Scientist: The target is the sarcosine oxidase gamma subunit from Rhodobacterales: MADTTPPKLTPAKLSAAKLTARTPFAGLLPISEGATTLSEVTHDAITWISPAKGKMATVSKALAKQTGASFPDPGRIEGAAVWSGPGQALLLGPTFKPIKGAAASDQSSAWACCALNGPDARAVLARLVPIDLRPESFAEGHVARTLLGHMNCVLLHRSADRYEIMVFRSMATTAAHEIAEAMALVAARSRHL

The starting minibinder is: DDAFIEYLYFLLNMWMMTGDDEVREQLFEAFEEYEKYGGSLEDHPELKAAWDQMKAEAELAAQ

Structure prediction before any mutation:
């Protein structure tokens, strides 16, 4: 009657299946509590980029030609290019073509990325990160390298109610649990007021 | 070796928390020894990414 035989894996399909290993937050996200949602963010590639001493201007021009965004100033996001430390940026999404005068490495497998959305997102983050999150101090288009609890993280302010958080891949479970706990506490406080 | 891997993570986390150049140098040397030992970072993507970054910086600085 109907053919229900599953398709046989070919060498190309086996290679693709190997490359589609579970995402860092698989089985953990999304989570919603009260007025916030925590969801996974997937980037096709993540490339670390660092211009050599004296090469910043040249590298920034080449990056802008390649991606449409110049190398970010400290604490800033420039399109897909996100400042990640002194003289360093992460390129989130685009495939990177080598630029003379810049060191680069593929960090696609090193990061777990998620987004916290909702009107209470700042209140949730205030329980977890040690930086001033007020809009005049941490505006849209800003990024910080900071701690999420005890975990090193990269925190992006994407829009009014959207923050993105990057931690080491091995910390994904811990990060999901700590953020979810903070989300629940913020939701519970609102109910008791 | 699991013990060596734990040592690499310890140094990486210390370097990221402190920014200490001596810790950075210890981490670089530990990675070199692990590689000399024939160790694999395939199952440790954040260690592999850190080592690739450190090597890329060193290669560029040597130009």

All structures and binding effects here are computed, not measured, and may be mistaken.

The first mutant changes alanine 49 to lysine and glutamine 53 to phenylalanine in helix 3. Ala49 touches target Gln107, while Gln53 meets target Trp48 and hydrogen-bonds to Gln88 and Gln107. Should these go into affinity maturation?

Colleague: No; they seem to undermine predicted binding severely. No reliable pose emerges, and neither mutation can be blamed alone.

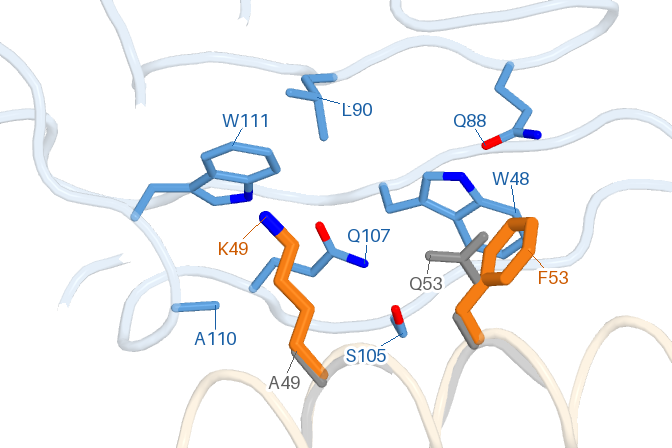
Alanine 49 to lysine and glutamine 53 to phenylalanine near target Trp48 and Gln107, with old side chains gray, new ones orange and target residues blue. These views use one predicted model apiece and draw its polar contacts as dashes; the text goes by what most predictions agree on, which may be fewer bonds.

Scientist: Take proline 45 to lysine, glutamate 46 to lysine and glutamine 53 to isoleucine. In helix 3, Pro45 touches target Ser109, and Glu46 meets target Phe168 and hydrogen-bonds to Ser170. Does the modelled complex tighten or loosen?

Colleague: It loosens greatly, with no clear placement. Charge reversal and lost hydrogen bonds could both contribute.

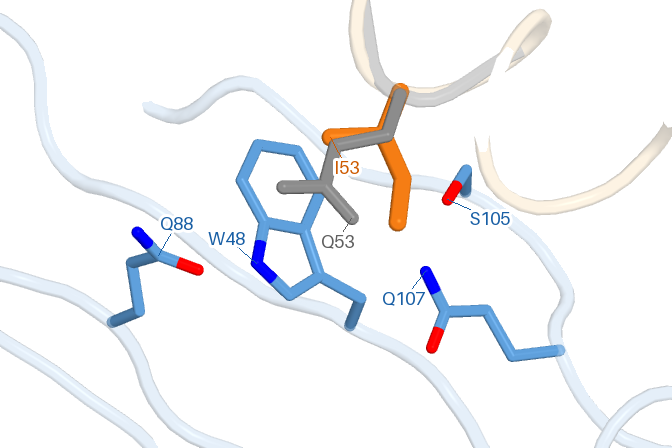
Glutamine 53 to isoleucine near target Trp48, Gln88 and Gln107.

Scientist: Does glutamate 46 to isoleucine alone, removing that partner for target Ser170, reduce the hold?

Colleague: Yes, the predicted hold falls sharply. Isoleucine's side chain cannot accept serine's hydrogen bond, which suggests that this polar contact matters.

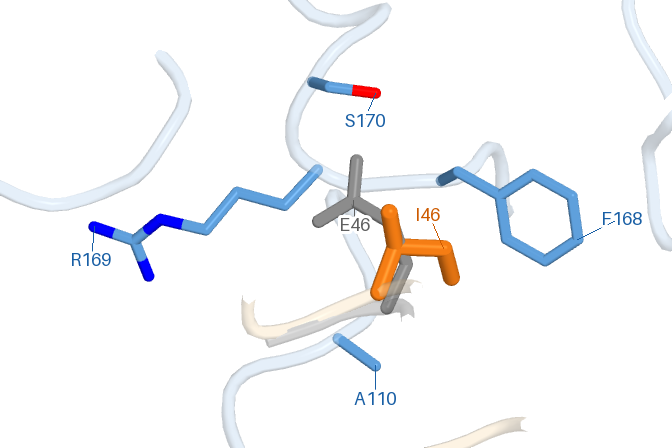
Glutamate 46 to isoleucine near target Phe168 and Ser170.

Scientist: Consider serine 40 to asparagine with leucine 60 to alanine. Loop residue Ser40 has no lasting contact; Leu60, in helix 3, nestles against target Ala52, Gly101, Ala102 and Ala103. Is binding favoured or disfavoured?

Colleague: Strongly disfavoured in the prediction. Alanine probably cannot cover that patch of small residues, though this mutant doesn't isolate it.

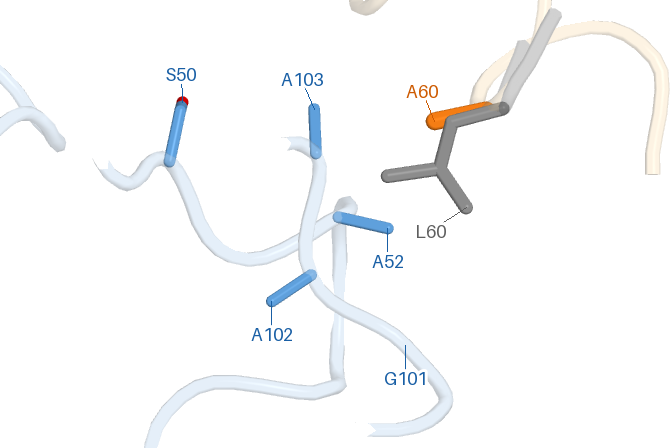
Leucine 60 to alanine near target Ala52 and Ala103.

Scientist: Can I order glutamine 53 to tyrosine, at the contact with target Trp48, Gln88 and Gln107, without losing binding?

Colleague: No, expected binding drops steeply. The ring may be too bulky for the space where glutamine hydrogen-bonds.

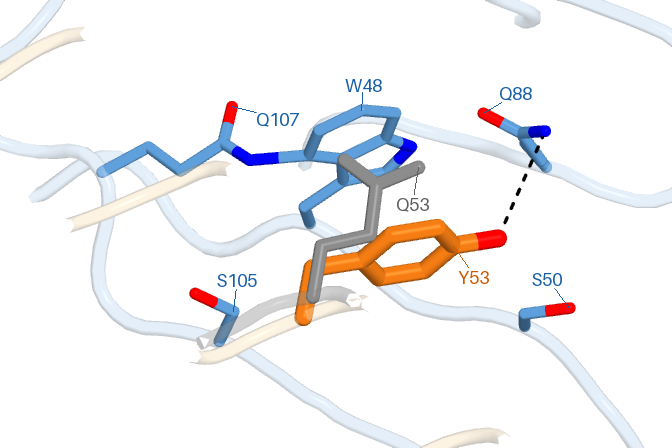
Glutamine 53 to tyrosine near target Trp48, Gln88 and Gln107.

Scientist: Should aspartate 52 to alanine and glutamate 57 to alanine go into maturation? In helix 3, Asp52 grazes target Ser105 and Glu57 rests against target Trp48.

Colleague: No; predicted binding weakens and the pose is uncertain. Losing glutamate's reach to the tryptophan is one possible cause.

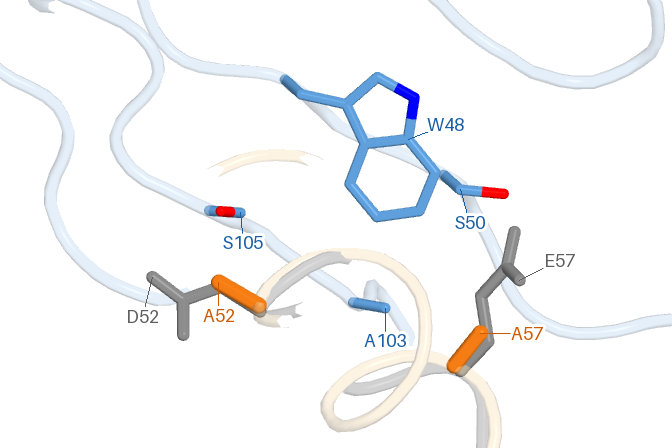
Aspartate 52 to alanine and glutamate 57 to alanine near target Trp48 and Ser105.

Scientist: Take methionine 17 to threonine, glutamate 46 to tyrosine and glutamine 53 to tyrosine. Met17, in helix 1, brushes target Asn152; the others bond to target Ser170, Gln88 and Gln107. Tighter or looser?

Colleague: The modelled complex is far looser. Tyrosine at 53 is already damaging alone, so the other mutations' share is unclear.

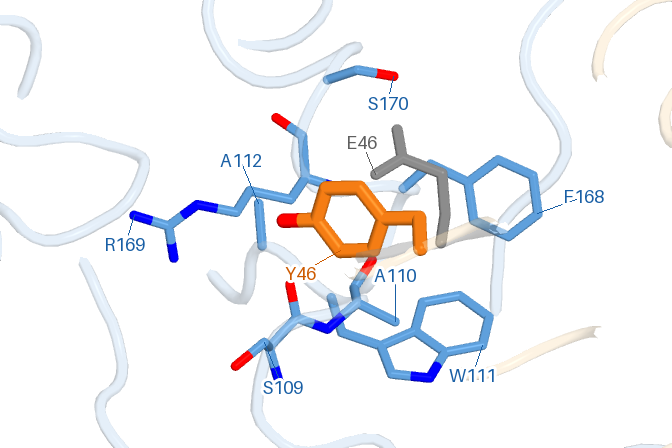
Glutamate 46 to tyrosine near target Phe168 and Ser170.

Scientist: Do leucine 12 to isoleucine, aspartate 52 to glutamate and glutamine 53 to aspartate reduce the hold? Leu12, in helix 1, meets target Phe168; the others lie by target Ser105 and Trp48.

Colleague: Yes, the computed hold is much weaker. Without a dependable pose, altered packing or a partly buried charge at 53 are only guesses.

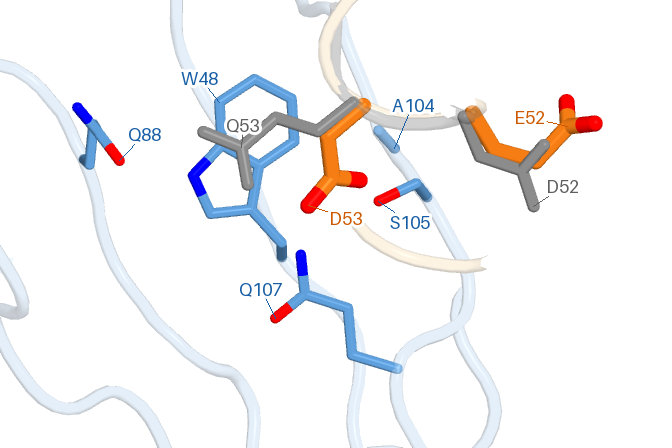
Aspartate 52 to glutamate and glutamine 53 to aspartate near target Trp48 and Ser105.

Scientist: Do methionine 16 to tyrosine, glutamine 53 to leucine and glutamate 57 to methionine favour or disfavour binding? Met16, in helix 1, touches target Asn152 and Phe168; the others share target Trp48.

Colleague: Neither, by prediction, so the starting design remains the baseline. Tyr16 reaches target Trp48, Trp111, Arg145 and Phe168. Leu53 covers target Trp48 and Ala103 through Ser105, and Met57 meets target Ser50 and Ala103, which binder Leu60 leaves. Binder Tyr9 gains target Phe168, and binder Ala49's backbone bonds to target Ser105. These gains may offset glutamine's lost hydrogen bonds.

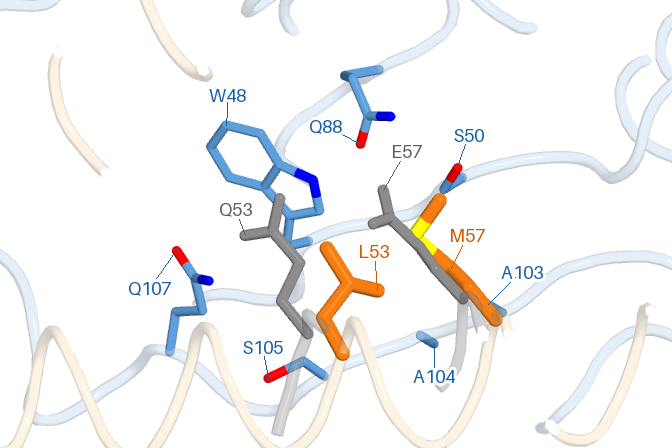
Glutamine 53 to leucine and glutamate 57 to methionine near target Trp48, Ser50 and Ala103.

Scientist: Can I safely order phenylalanine 10 to tyrosine, methionine 16 to phenylalanine and methionine 17 to glutamine, all in helix 1? Phe10 has no stable contact, and both methionines lie by target Asn152.

Colleague: Yes, binding is predicted to improve, and this becomes the baseline. Phe16 contacts target Trp111, Arg145, Asn152 and Cys153, with a backbone hydrogen bond to Arg145. Gln17 bonds to target Asn152, and binder Ala49's backbone to target Ser105. Tyr10 stays unengaged, so the ring at 16 and the amide at 17 are likelier contributors.

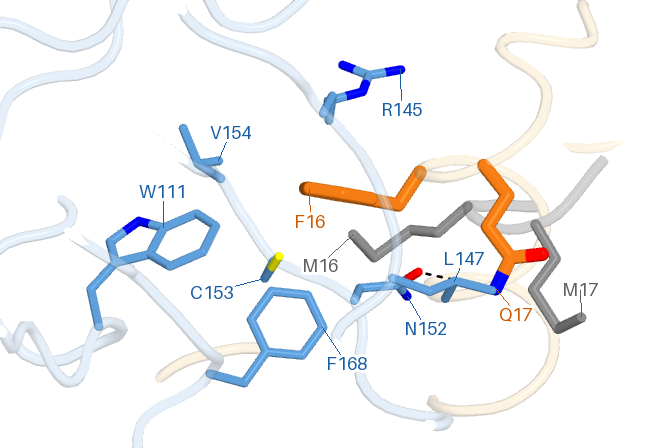
Methionine 16 to phenylalanine and methionine 17 to glutamine near target Arg145 and Asn152.

Scientist: Should phenylalanine 16 to glutamate, alanine 56 to isoleucine and leucine 60 to arginine go into maturation? Phe16 leans on target Arg145, Ala56 in helix 3 skims target Ala103 and Ala104, and Leu60 covers the alanine-rich patch.

Colleague: No; predicted binding suffers badly. Putting charges in place of two hydrophobic contacts is a plausible cause.

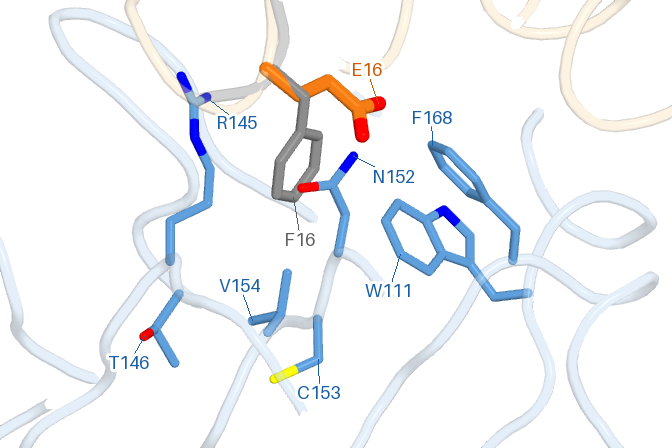
Phenylalanine 16 to glutamate near target Trp111, Arg145 and Asn152.

Scientist: Does histidine 44 to phenylalanine, at a loop position with no persistent target contact, tighten or loosen the complex?

Colleague: It tightens the modelled complex and joins the baseline. Phe44 makes no persistent contact either, so the interface doesn't explain the gain.

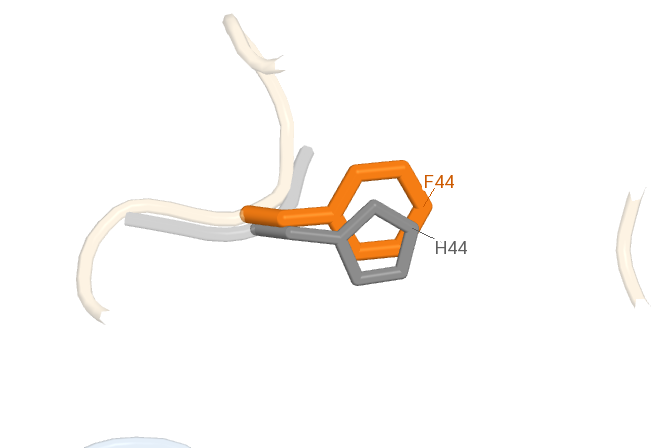
Histidine 44 to phenylalanine, with no target residue near enough to draw.

Scientist: Does reverting phenylalanine 16 to methionine reduce the hold? The ring now rests on target Arg145 and Asn152.

Colleague: Yes, the predicted hold is reduced. Methionine touches both, plus target Phe168, but binder Gln17 loses its bond to target Asn152. The rigid ring may help position its neighbour.

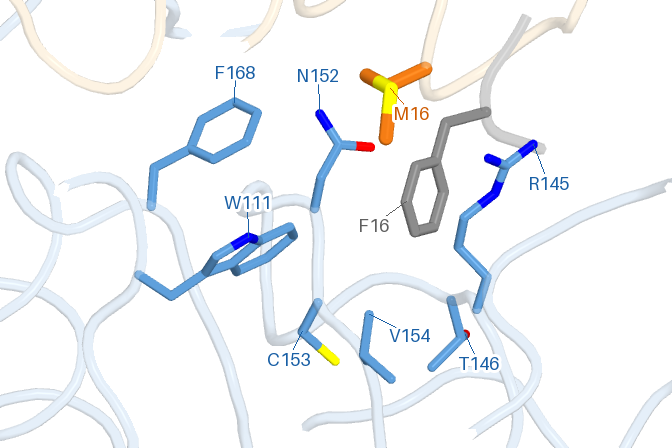
Phenylalanine 16 to methionine near target Arg145, Asn152 and Phe168.

Scientist: Does glutamine 53 to arginine favour or disfavour binding? Gln53 currently touches target Trp48 and bonds to Gln107.

Colleague: It disfavours computed binding. Arg53 keeps target Trp48 but bonds to Gln88 instead, while binder Ala49's backbone picks up target Gln107. The longer, charged side chain may fit less well.

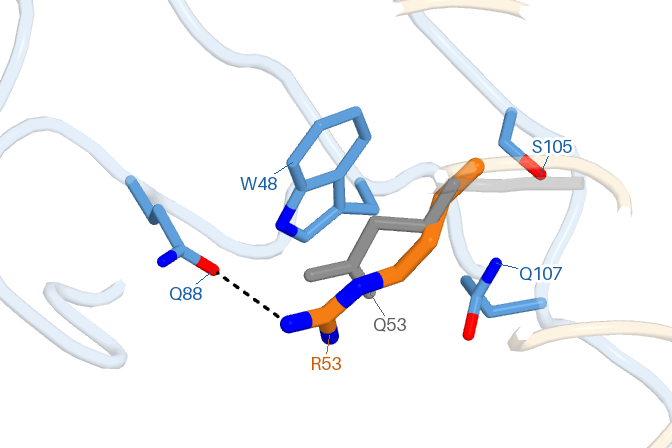
Glutamine 53 to arginine near target Trp48, Gln88 and Gln107.

Scientist: Can I order glycine 19 to methionine with glutamine 53 to asparagine without losing binding? Loop residue Gly19 has no regular contact; Gln53 meets target Trp48 and Gln107.

Colleague: Yes, binding is expected to improve, and both enter the baseline. Met19 reaches target Pro86, while Asn53 keeps target Trp48 and bonds to Ser105 and Gln107. Either gain could outweigh binder Glu46 losing its contact with target Ala110 and its bond to Ser170's backbone.

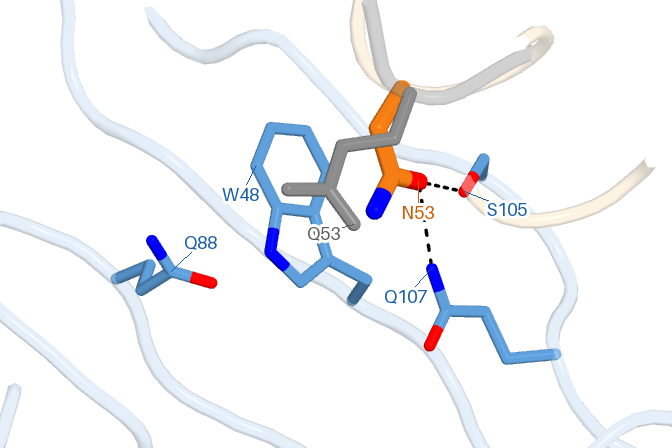
Glutamine 53 to asparagine near target Trp48, Ser105 and Gln107.

Scientist: Should leucine 60 to isoleucine, facing target Ala52 and Gly101 through Ala103, go into maturation?

Colleague: Optional; predicted binding is about the same, and the baseline keeps leucine. Ile60 touches only target Ala102 and Ala103, but similar hydrophobic bulk apparently suffices.

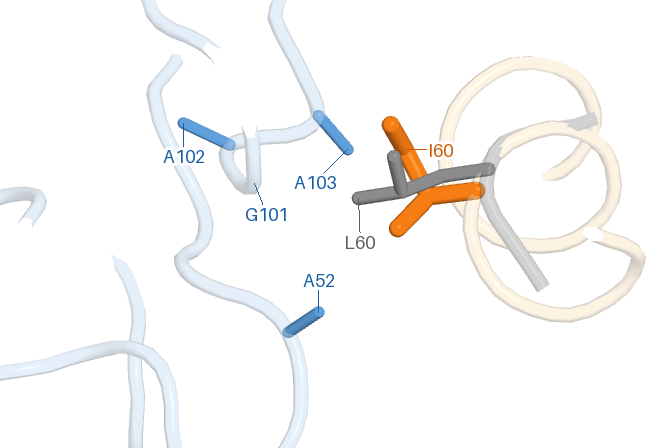
Leucine 60 to isoleucine near target Ala102 and Ala103.

Scientist: Does leucine 60 to glycine, on that same patch, tighten or loosen the complex?

Colleague: The modelled complex loosens greatly and has no trustworthy pose. Glycine probably leaves the patch bare and may destabilise the helix.

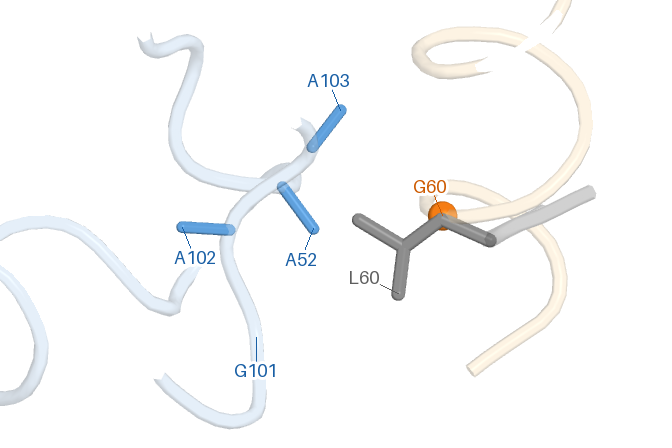
Leucine 60 to glycine near target Ala52 and Gly101 through Ala103.

Scientist: Which design is best overall?

Colleague: The baseline carrying Tyr10, Phe16, Gln17, Met19, Phe44 and Asn53, which is predicted to bind far better than the start, with a confidently modelled interface: DDAFIEYLYYLLNMWFQTMDDEVREQLFEAFEEYEKYGGSLEDFPELKAAWDNMKAEAELAAQ

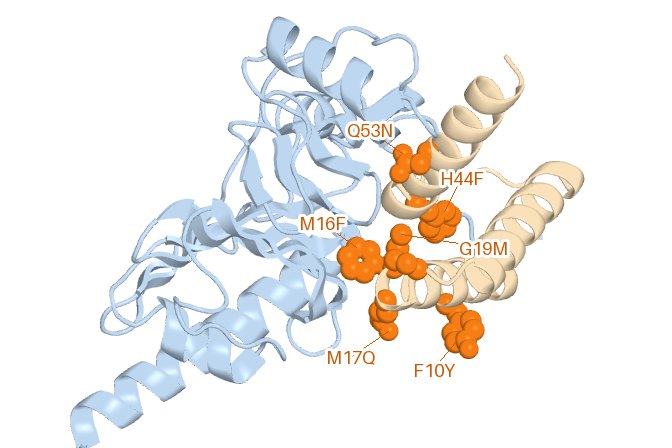
The final complex, with the target pale blue, the binder pale orange and the changed side chains as orange spheres.

Scientist: What does this target want from a binder?

Colleague: On helix 3, the predictions favour glutamate at 46 for target Ser170, a compact amide at 53 for target Ser105 and Gln107, a long side chain at 57 near target Trp48 and Ser50, and leucine or isoleucine at 60 over the alanine-rich patch.

On helix 1, they favour an aromatic ring at 16 against target Arg145, with binder Asn13 and Gln17 bonding to target Asn152 and binder Leu12 covering target Phe168. In the loops, Phe44 helps for unexplained reasons, and Met19 may help through target Pro86.

They argue against isoleucine at 46, rings or charges at 53, and tiny residues at 60.